The binder covered a surface of bacterial histidine–tRNA ligase where an exposed β-strand edge runs beside hydrophobic helical faces. In the starting model, the binder's fourth strand paired with that edge and its first helix lay against a target helix. None of these binders was made or assayed, so every structure and outcome here is a computed prediction.

Target sequence: MAITGIKGFNDILPGEVEKWQYIEATARKVFGLYGFSEIRIPILEKTELFARSIGDATDIVEKEMYSFVDKGENRVTLRPEGTASVMRAFIEHKLYALDSVSKLYYMGPMFRYERPQKGRYRQFHQIGAEVTGVNDPMIDAQVLNMLCQFFC

Starting binder: DDDFEDLLVALLKAVAKVLKEFFKDDDGTEMEVKAKVVDDDDDDGDRRRGIELELQVDDDNLQILVKVKIIHHSNDDDDDDDDRHVTVRILLFQ

Predicted starting complex, target first:
């Protein structure tokens, strides 16, 4: 019996991966032009991180998280999004003390548990950016101009 | 302020139009734009104000979801602690 991949966790083969490489390279170039720094966050986090962050959107919290108990009996979750992890790292490493505005971006896989009819979304890719700090509307304009440069 | 929110919605619609032309050869391409105003207070006097924008482009071979959140946090007692948090997410599904 041959071992096959898990439904909803797809391979991206040669021939298709080049489109993803192009998108990622474009993102790095555009983020760099706008002063963003890359942050790389863990795939696995303590479950409580997401429970506190997602609590406002009740139907996407526990039912949609890929959570388990590891061998050390810690409750852990495969990240369903990057914002909570970035904010955790931002606070943990006191990045707020470095600049009045923080511009961070990240790329990578994200995970959610969906019902079988939606299994193709269990592992997906996200390019994300977080800007924190000064209350200045010019930042909003910069972000929108960045999006336009990325897609146009 | 309402003019800025209108500008953000208009810009997202322009981006959606460009994306629709990029995928024009595929009859299965669908686009949806959603906007939501956020205005929340909690018991401690903290206030979240802003806008959430979502653009979804569905195509047979690729789905793109762009989310933009622009949220500022304020405390009635301390204007110097006002913060703005902008989140952009580009989700890619195959």

## Mutant 1: p.Phe22Val

The swap p.Phe22Val shrank a side chain on the binder's first helix that had no lasting contact with the target. The mutant scored level with the starting design, which remained the running best. Valine made no steady contact either, so size apparently mattered little in this pose.

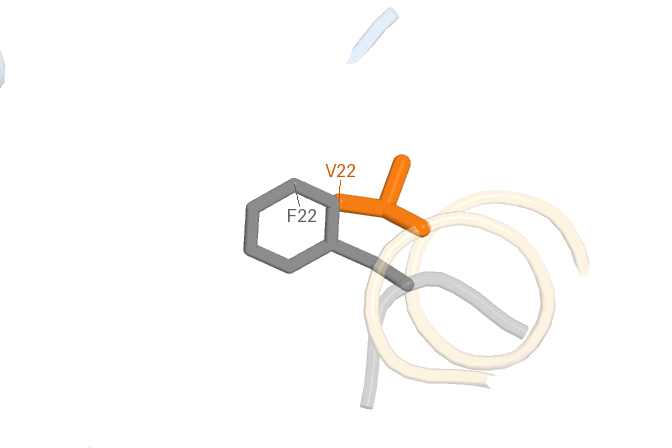
The p.Phe22Val site, with the old side chain gray and the new one orange; target residues, blue in the close-ups, are too distant to appear here. In every panel, a dashed line is a polar contact in that particular model; the text follows the consensus of the predictions, so the two can differ.

## Mutant 2: p.Leu62Arg

Leu62, on the binder's third strand, also lacked a regular partner. With p.Leu62Arg the score was essentially unchanged, and the swap was dropped. Arginine came near the target's Lys19, a pairing of like charges that carried no evident cost.

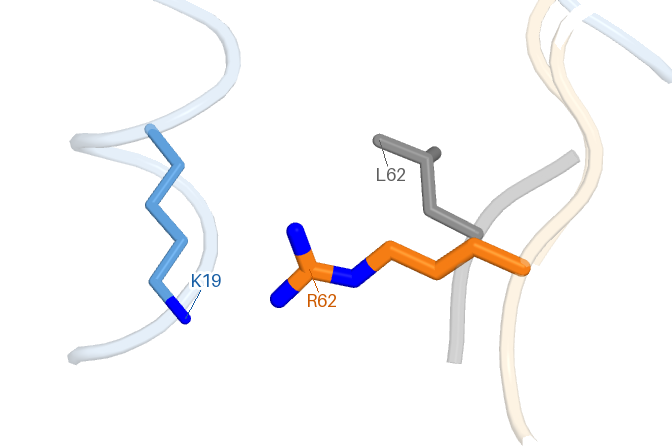
The p.Leu62Arg swap beside target Lys19.

## Mutant 3: p.Leu92Ile

The swap p.Leu92Ile altered a fourth-strand residue that rested against target Trp20 and Ile23 and made a backbone hydrogen bond with His125. It scored on a par with the running best and was set aside. Isoleucine preserved these contacts and added packing against His125, suggesting that either isomer fitted.

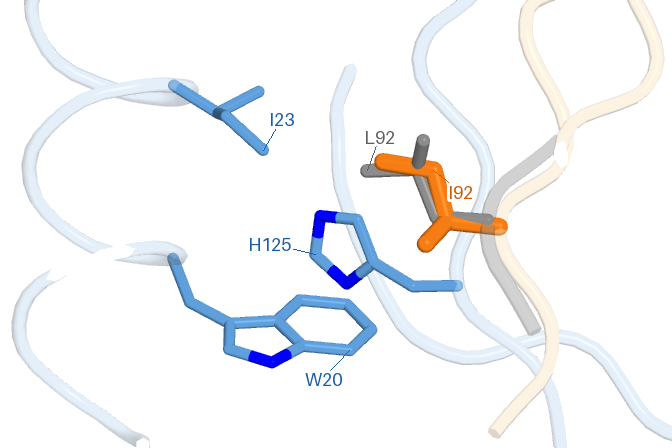
The p.Leu92Ile swap with target Trp20, Ile23 and His125.

## Mutant 4: p.Ser74Ile + p.Leu91Asn

Binder Ser74, on the third strand, had no steady target contact, while Leu91, on the fourth, lay against target Phe124 and Gln126. The pair scored above the running best and replaced it. Ile74 remained out of contact, whereas Asn91 retained Phe124 and hydrogen-bonded to Gln126. An amide is a plausible match for glutamine, but neither swap was tried alone.

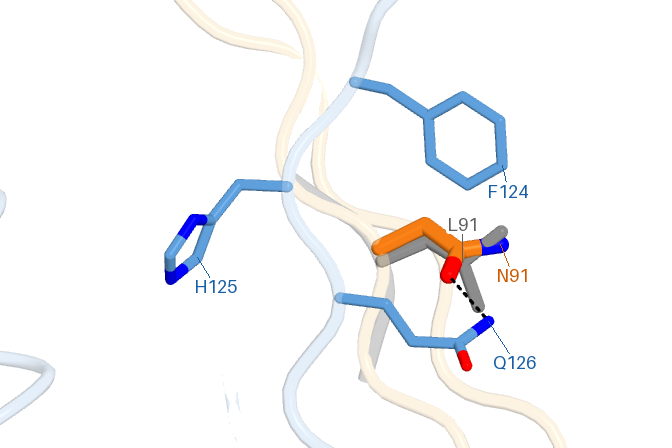
The p.Leu91Asn swap with target Phe124, His125 and Gln126.

## Mutant 5: p.Leu8Ile + p.Arg84Lys

Leu8 in the binder's first helix touched target Leu144. Arg84, early in the fourth strand, hydrogen-bonded to target Asn135 and formed a salt bridge with Asp140. Changing both made no appreciable difference, and neither swap was kept. Ile8 still met Leu144, and Lys84 maintained both polar links while adding hydrogen bonds to the backbone of Gly133 and Asp136. These conservative replacements seemed to do much the same jobs.

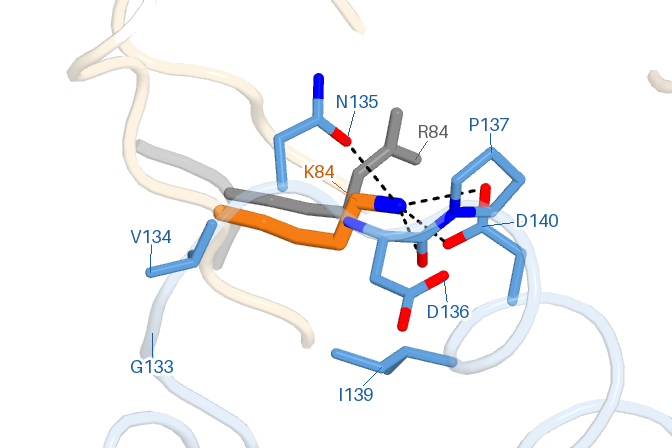
The p.Arg84Lys swap among target residues including Gly133, Asn135, Asp136 and Asp140.

## Mutant 6: p.Glu30Gln

The swap p.Glu30Gln removed a charge from a binder loop that had no persistent contact with the target. The score held steady and the running best stood. Glutamine found no partner either, which probably explains the indifference.

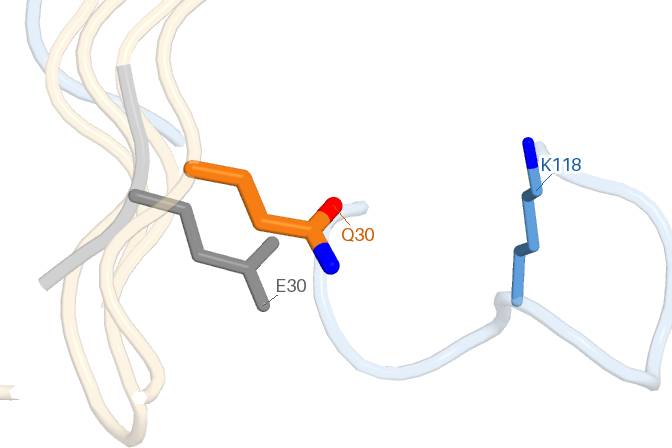
The p.Glu30Gln swap with target Lys118.

## Mutant 7: p.Lys69Arg + p.Phe93Pro

Binder Lys69, on the third strand, only grazed target Ala57 and Thr58. Phe93, ending the fourth strand, nestled against target Arg112, Tyr121 and Phe124. This mutant scored about even with the running best and went no further. Arg69 brushed Asp56, and Pro93 held only Tyr121. Elsewhere, binder Arg89 gained packing against Glu81, while binder Leu8 lost Leu144.

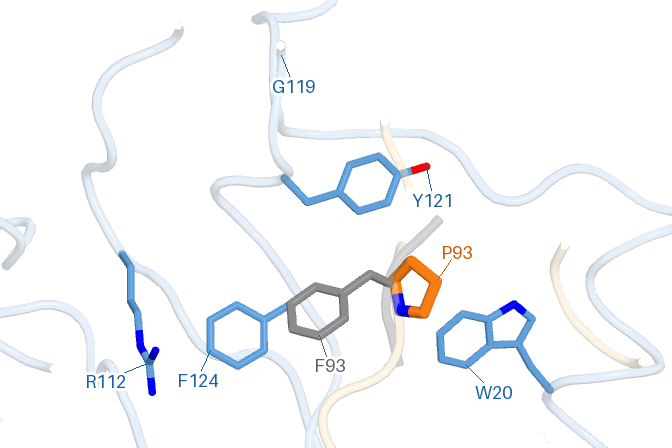
The p.Phe93Pro swap with target residues including Arg112, Tyr121 and Phe124.

## Mutant 8: p.Phe93Asn

Next, p.Phe93Asn alone replaced the same ring, which contacted target Arg112, Tyr121 and Phe124. Again the score barely moved, and phenylalanine stayed. Asparagine touched only Phe124. Together with the proline result, this suggested that the ring's contacts added little to predicted binding.

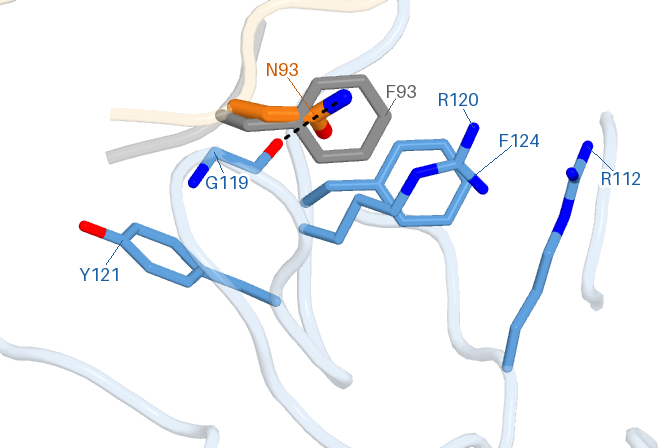
The p.Phe93Asn swap with target residues including Arg112, Tyr121 and Phe124.

## Mutant 9: p.Val15Phe

The swap p.Val15Phe enlarged a first-helix residue lying against target Cys148 and Phe151. It scored no differently from the running best and was not retained. The ring kept Phe151 but exchanged Cys148 for Leu147, seemingly trading one hydrophobic contact for another. Binder Arg89 also picked up a salt bridge with target Asp59.

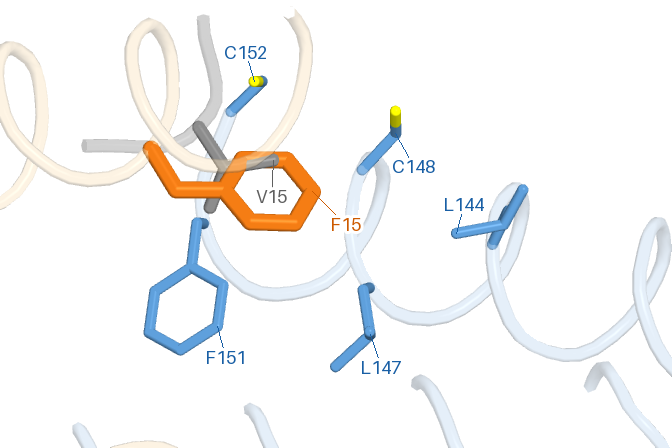
The p.Val15Phe swap with target residues including Leu147, Cys148 and Phe151.

## Mutant 10: p.Arg89Gln

Arg89, midway along the binder's fourth strand, formed a salt bridge with target Glu81, hydrogen-bonded to Thr83 and the Ala57 backbone, and leaned on Gln126. With p.Arg89Gln the design scored above the running best and took its place. Glutamine hydrogen-bonded to Glu81 and Thr83 and still touched Gln126. A shorter, neutral side chain may have satisfied this polar patch without the cost of ordering and partly burying an arginine.

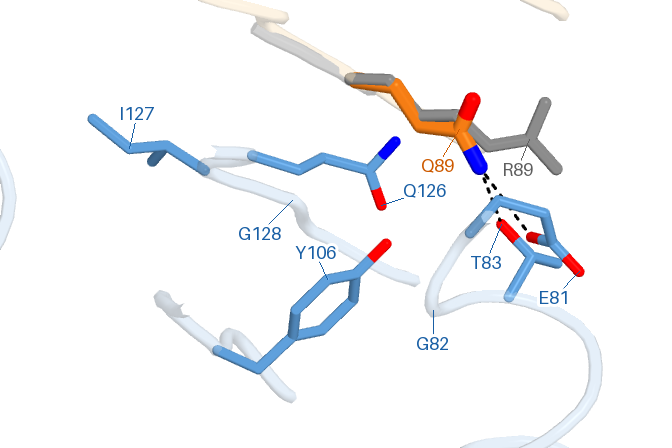
The p.Arg89Gln swap with target residues including Glu81, Thr83 and Gln126.

## Mutant 11: p.Val18Phe + p.His85Tyr + p.Thr87Leu + p.Leu92Ile

Val18, on the binder's first helix, hardly reached target Phe151. On the fourth strand, His85 touched target Met87 and Thr132, Thr87 touched Thr83 and Glu130, and both hydrogen-bonded to Glu130. Leu92 met Trp20, Ile23 and His125. The combination scored above the running best, and all four swaps were carried forward.

Phe18 now sat against Phe151, Tyr85 retained Thr132 and the Glu130 bond, and Leu87 simply rested on Glu130. Ile92 kept Trp20 and its backbone bond to His125. Binder Phe4 gained target Leu144 and binder Phe23 engaged Lys19 and Trp20, although Arg84 lost its Asn135 bond and Ile90 lost Phe150. Fuller helix packing may have helped, but no single swap could be credited.

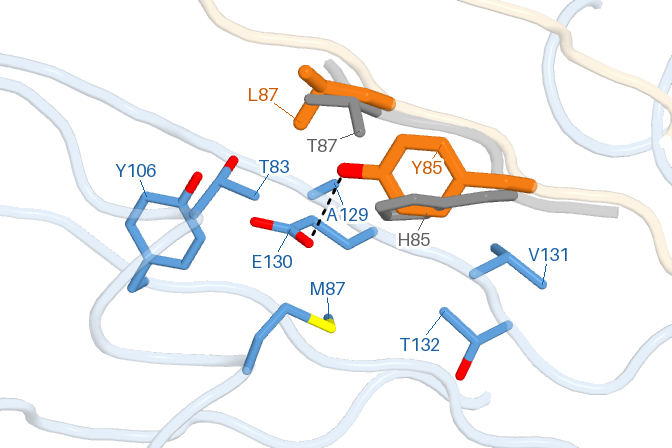
The p.His85Tyr and p.Thr87Leu swaps with target residues including Thr83, Met87, Glu130 and Thr132.

## Mutant 12: p.Phe22Val

The swap p.Phe22Val returned in a different setting, with binder Phe22 now against target Lys19, Tyr22 and Ile23. This time it scored above the running best and was adopted. Valine kept all three partners, while binder Phe18 reached target Tyr22 and binder Leu19 reached Ile23; binder Phe23 lost a backbone hydrogen bond to Lys19. The smaller side chain probably let its neighbors settle closer, a benefit unavailable when this position lay outside the interface.

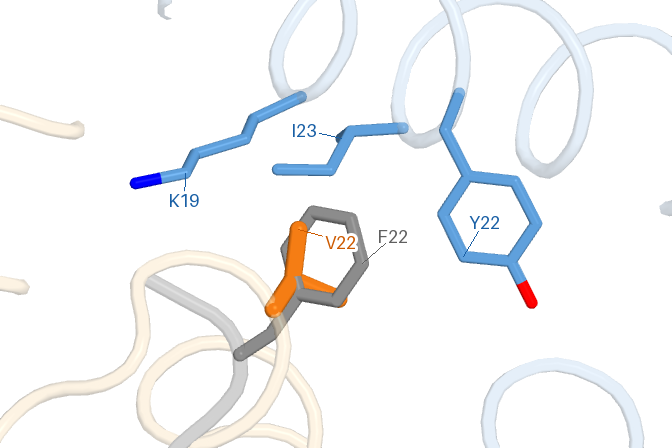
The p.Phe22Val swap with target Lys19, Tyr22 and Ile23.

## Mutant 13: p.Asp83Tyr + p.Asn91Tyr

On the binder's fourth strand, Asp83 skimmed target Gly133, Val134 and Asn135, while Asn91 touched Phe124 and hydrogen-bonded to Gln126. The double tyrosine mutant scored far below the running best and was discarded. Tyr83 remained marginal, and Tyr91 kept both partners, including the hydrogen bond, so local contacts did not explain the fall.

Farther away, binder Leu11, Phe18 and Leu19 lost target Leu144, Tyr22 and Ile23, respectively. Phe18 moved to Ile23, and the third strand gained contacts with Asp140 and Phe151. One or both rings may have shifted the binder's seating.

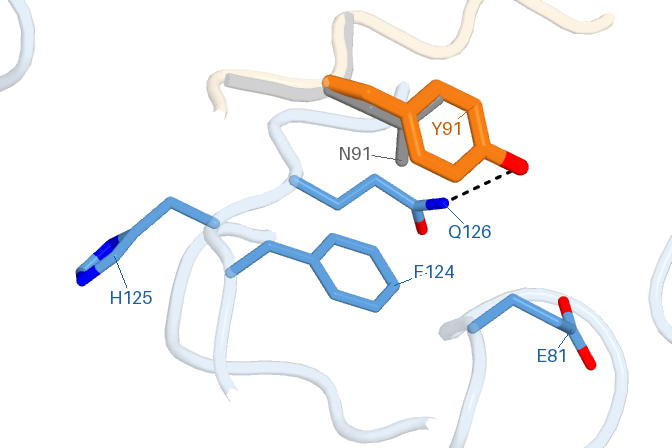
The p.Asn91Tyr swap with target Glu81, Phe124, His125 and Gln126.

## Mutant 14: p.Arg84Ser + p.Val88Ile

Binder Arg84 had a backbone bond to target Val134, packing against Pro137 and a salt bridge with Asp140. Val88, on the same strand, paired with the backbone of Ala129. Scoring above the running best, this mutant succeeded it. Ser84 gave up the salt bridge but made backbone bonds with both Gly133 and Val134, and Ile88 preserved the Ala129 pairing.

Binder His72 now hydrogen-bonded to Asp140, Ile70 met Val143, and Ile90 regained Phe150. Removing a long side chain, enlarging a hydrophobic one, or both may have improved the sheet's fit.

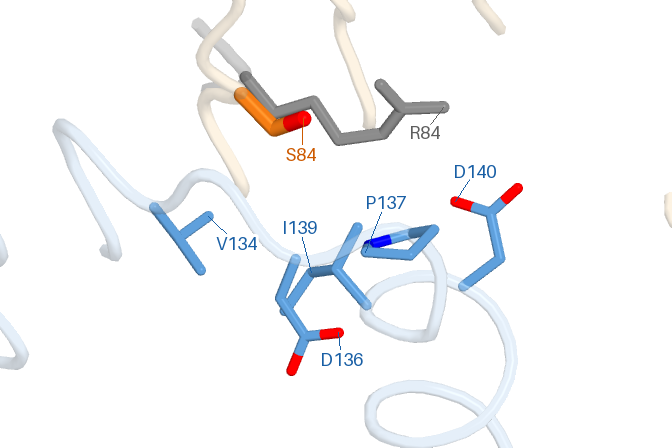
The p.Arg84Ser swap with target residues including Val134, Pro137 and Asp140.

## Mutant 15: p.Leu7Ala + p.Leu62Arg

Leu7, on the binder's first helix, lay against target Leu144, and third-strand Leu62 just reached Tyr121. Together the swaps scored far below the running best, and both were rejected. Ala7 still touched Leu144, but binder Leu8 and Leu11 lost it, and Leu12 lost Leu147. Arg62 formed a salt bridge with Glu16 while again approaching Lys19. New binder contacts with Asp56, Asp59 and Leu147 did not compensate.

Since p.Leu62Arg had been neutral earlier, loosened helix packing from p.Leu7Ala seemed the likelier cause, though the background had changed and alanine was never tried alone.

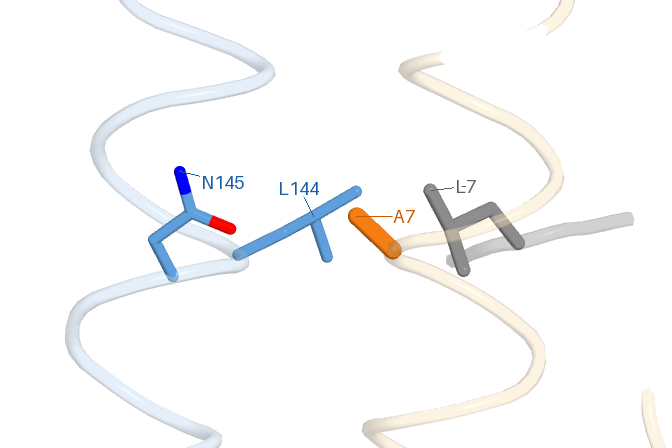
The p.Leu7Ala swap with target Leu144 and Asn145.

## The resulting design

Mutant 14 was the overall best, scoring far above the start with a confidently predicted interface. It carried p.Val18Phe + p.Phe22Val + p.Ser74Ile + p.Arg84Ser + p.His85Tyr + p.Thr87Leu + p.Val88Ile + p.Arg89Gln + p.Leu91Asn + p.Leu92Ile.

Final binder: DDDFEDLLVALLKAVAKFLKEVFKDDDGTEMEVKAKVVDDDDDDGDRRRGIELELQVDDDNLQILVKVKIIHHINDDDDDDDDSYVLIQINIFQ

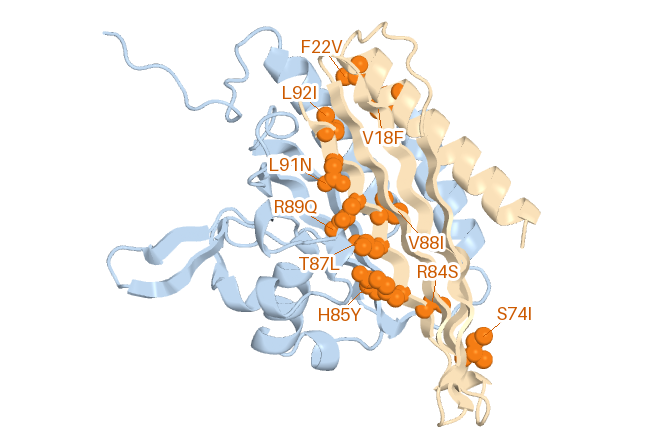
The final complex, with the target pale blue, the binder pale orange and side chains that differ from the start as orange spheres.

## What the predictions favor

The predictions favored a binder strand whose even positions from 84 to 92 paired with the target backbone between His125 and Val134. Serine served at 84, and branched hydrophobic residues at 86, 88, 90 and 92. On the opposite face, neutral hydrogen-bonding side chains suited the target's polar groups: binder Tyr85 for Glu130, Gln89 for Glu81, Thr83 and Tyr106, and Asn91 for Gln126. Only Gln89's benefit was isolated, and position 93 was permissive.

On the binder helix, the models favored hydrophobic residues at 4, 7, 8, 11, 12, 15 and 18, covering target Leu144, Leu147 and Phe151. A compact Val22, flanked by Leu19 and Phe23, suited the target helix bearing Tyr22 and Ile23.

The combinations to avoid were tyrosines at binder positions 83 and 91, and alanine at 7 with arginine at 62, both of which disturbed the modelled helix packing. Salt bridges were a poor guide to predicted binding, since the design improved twice while giving one up.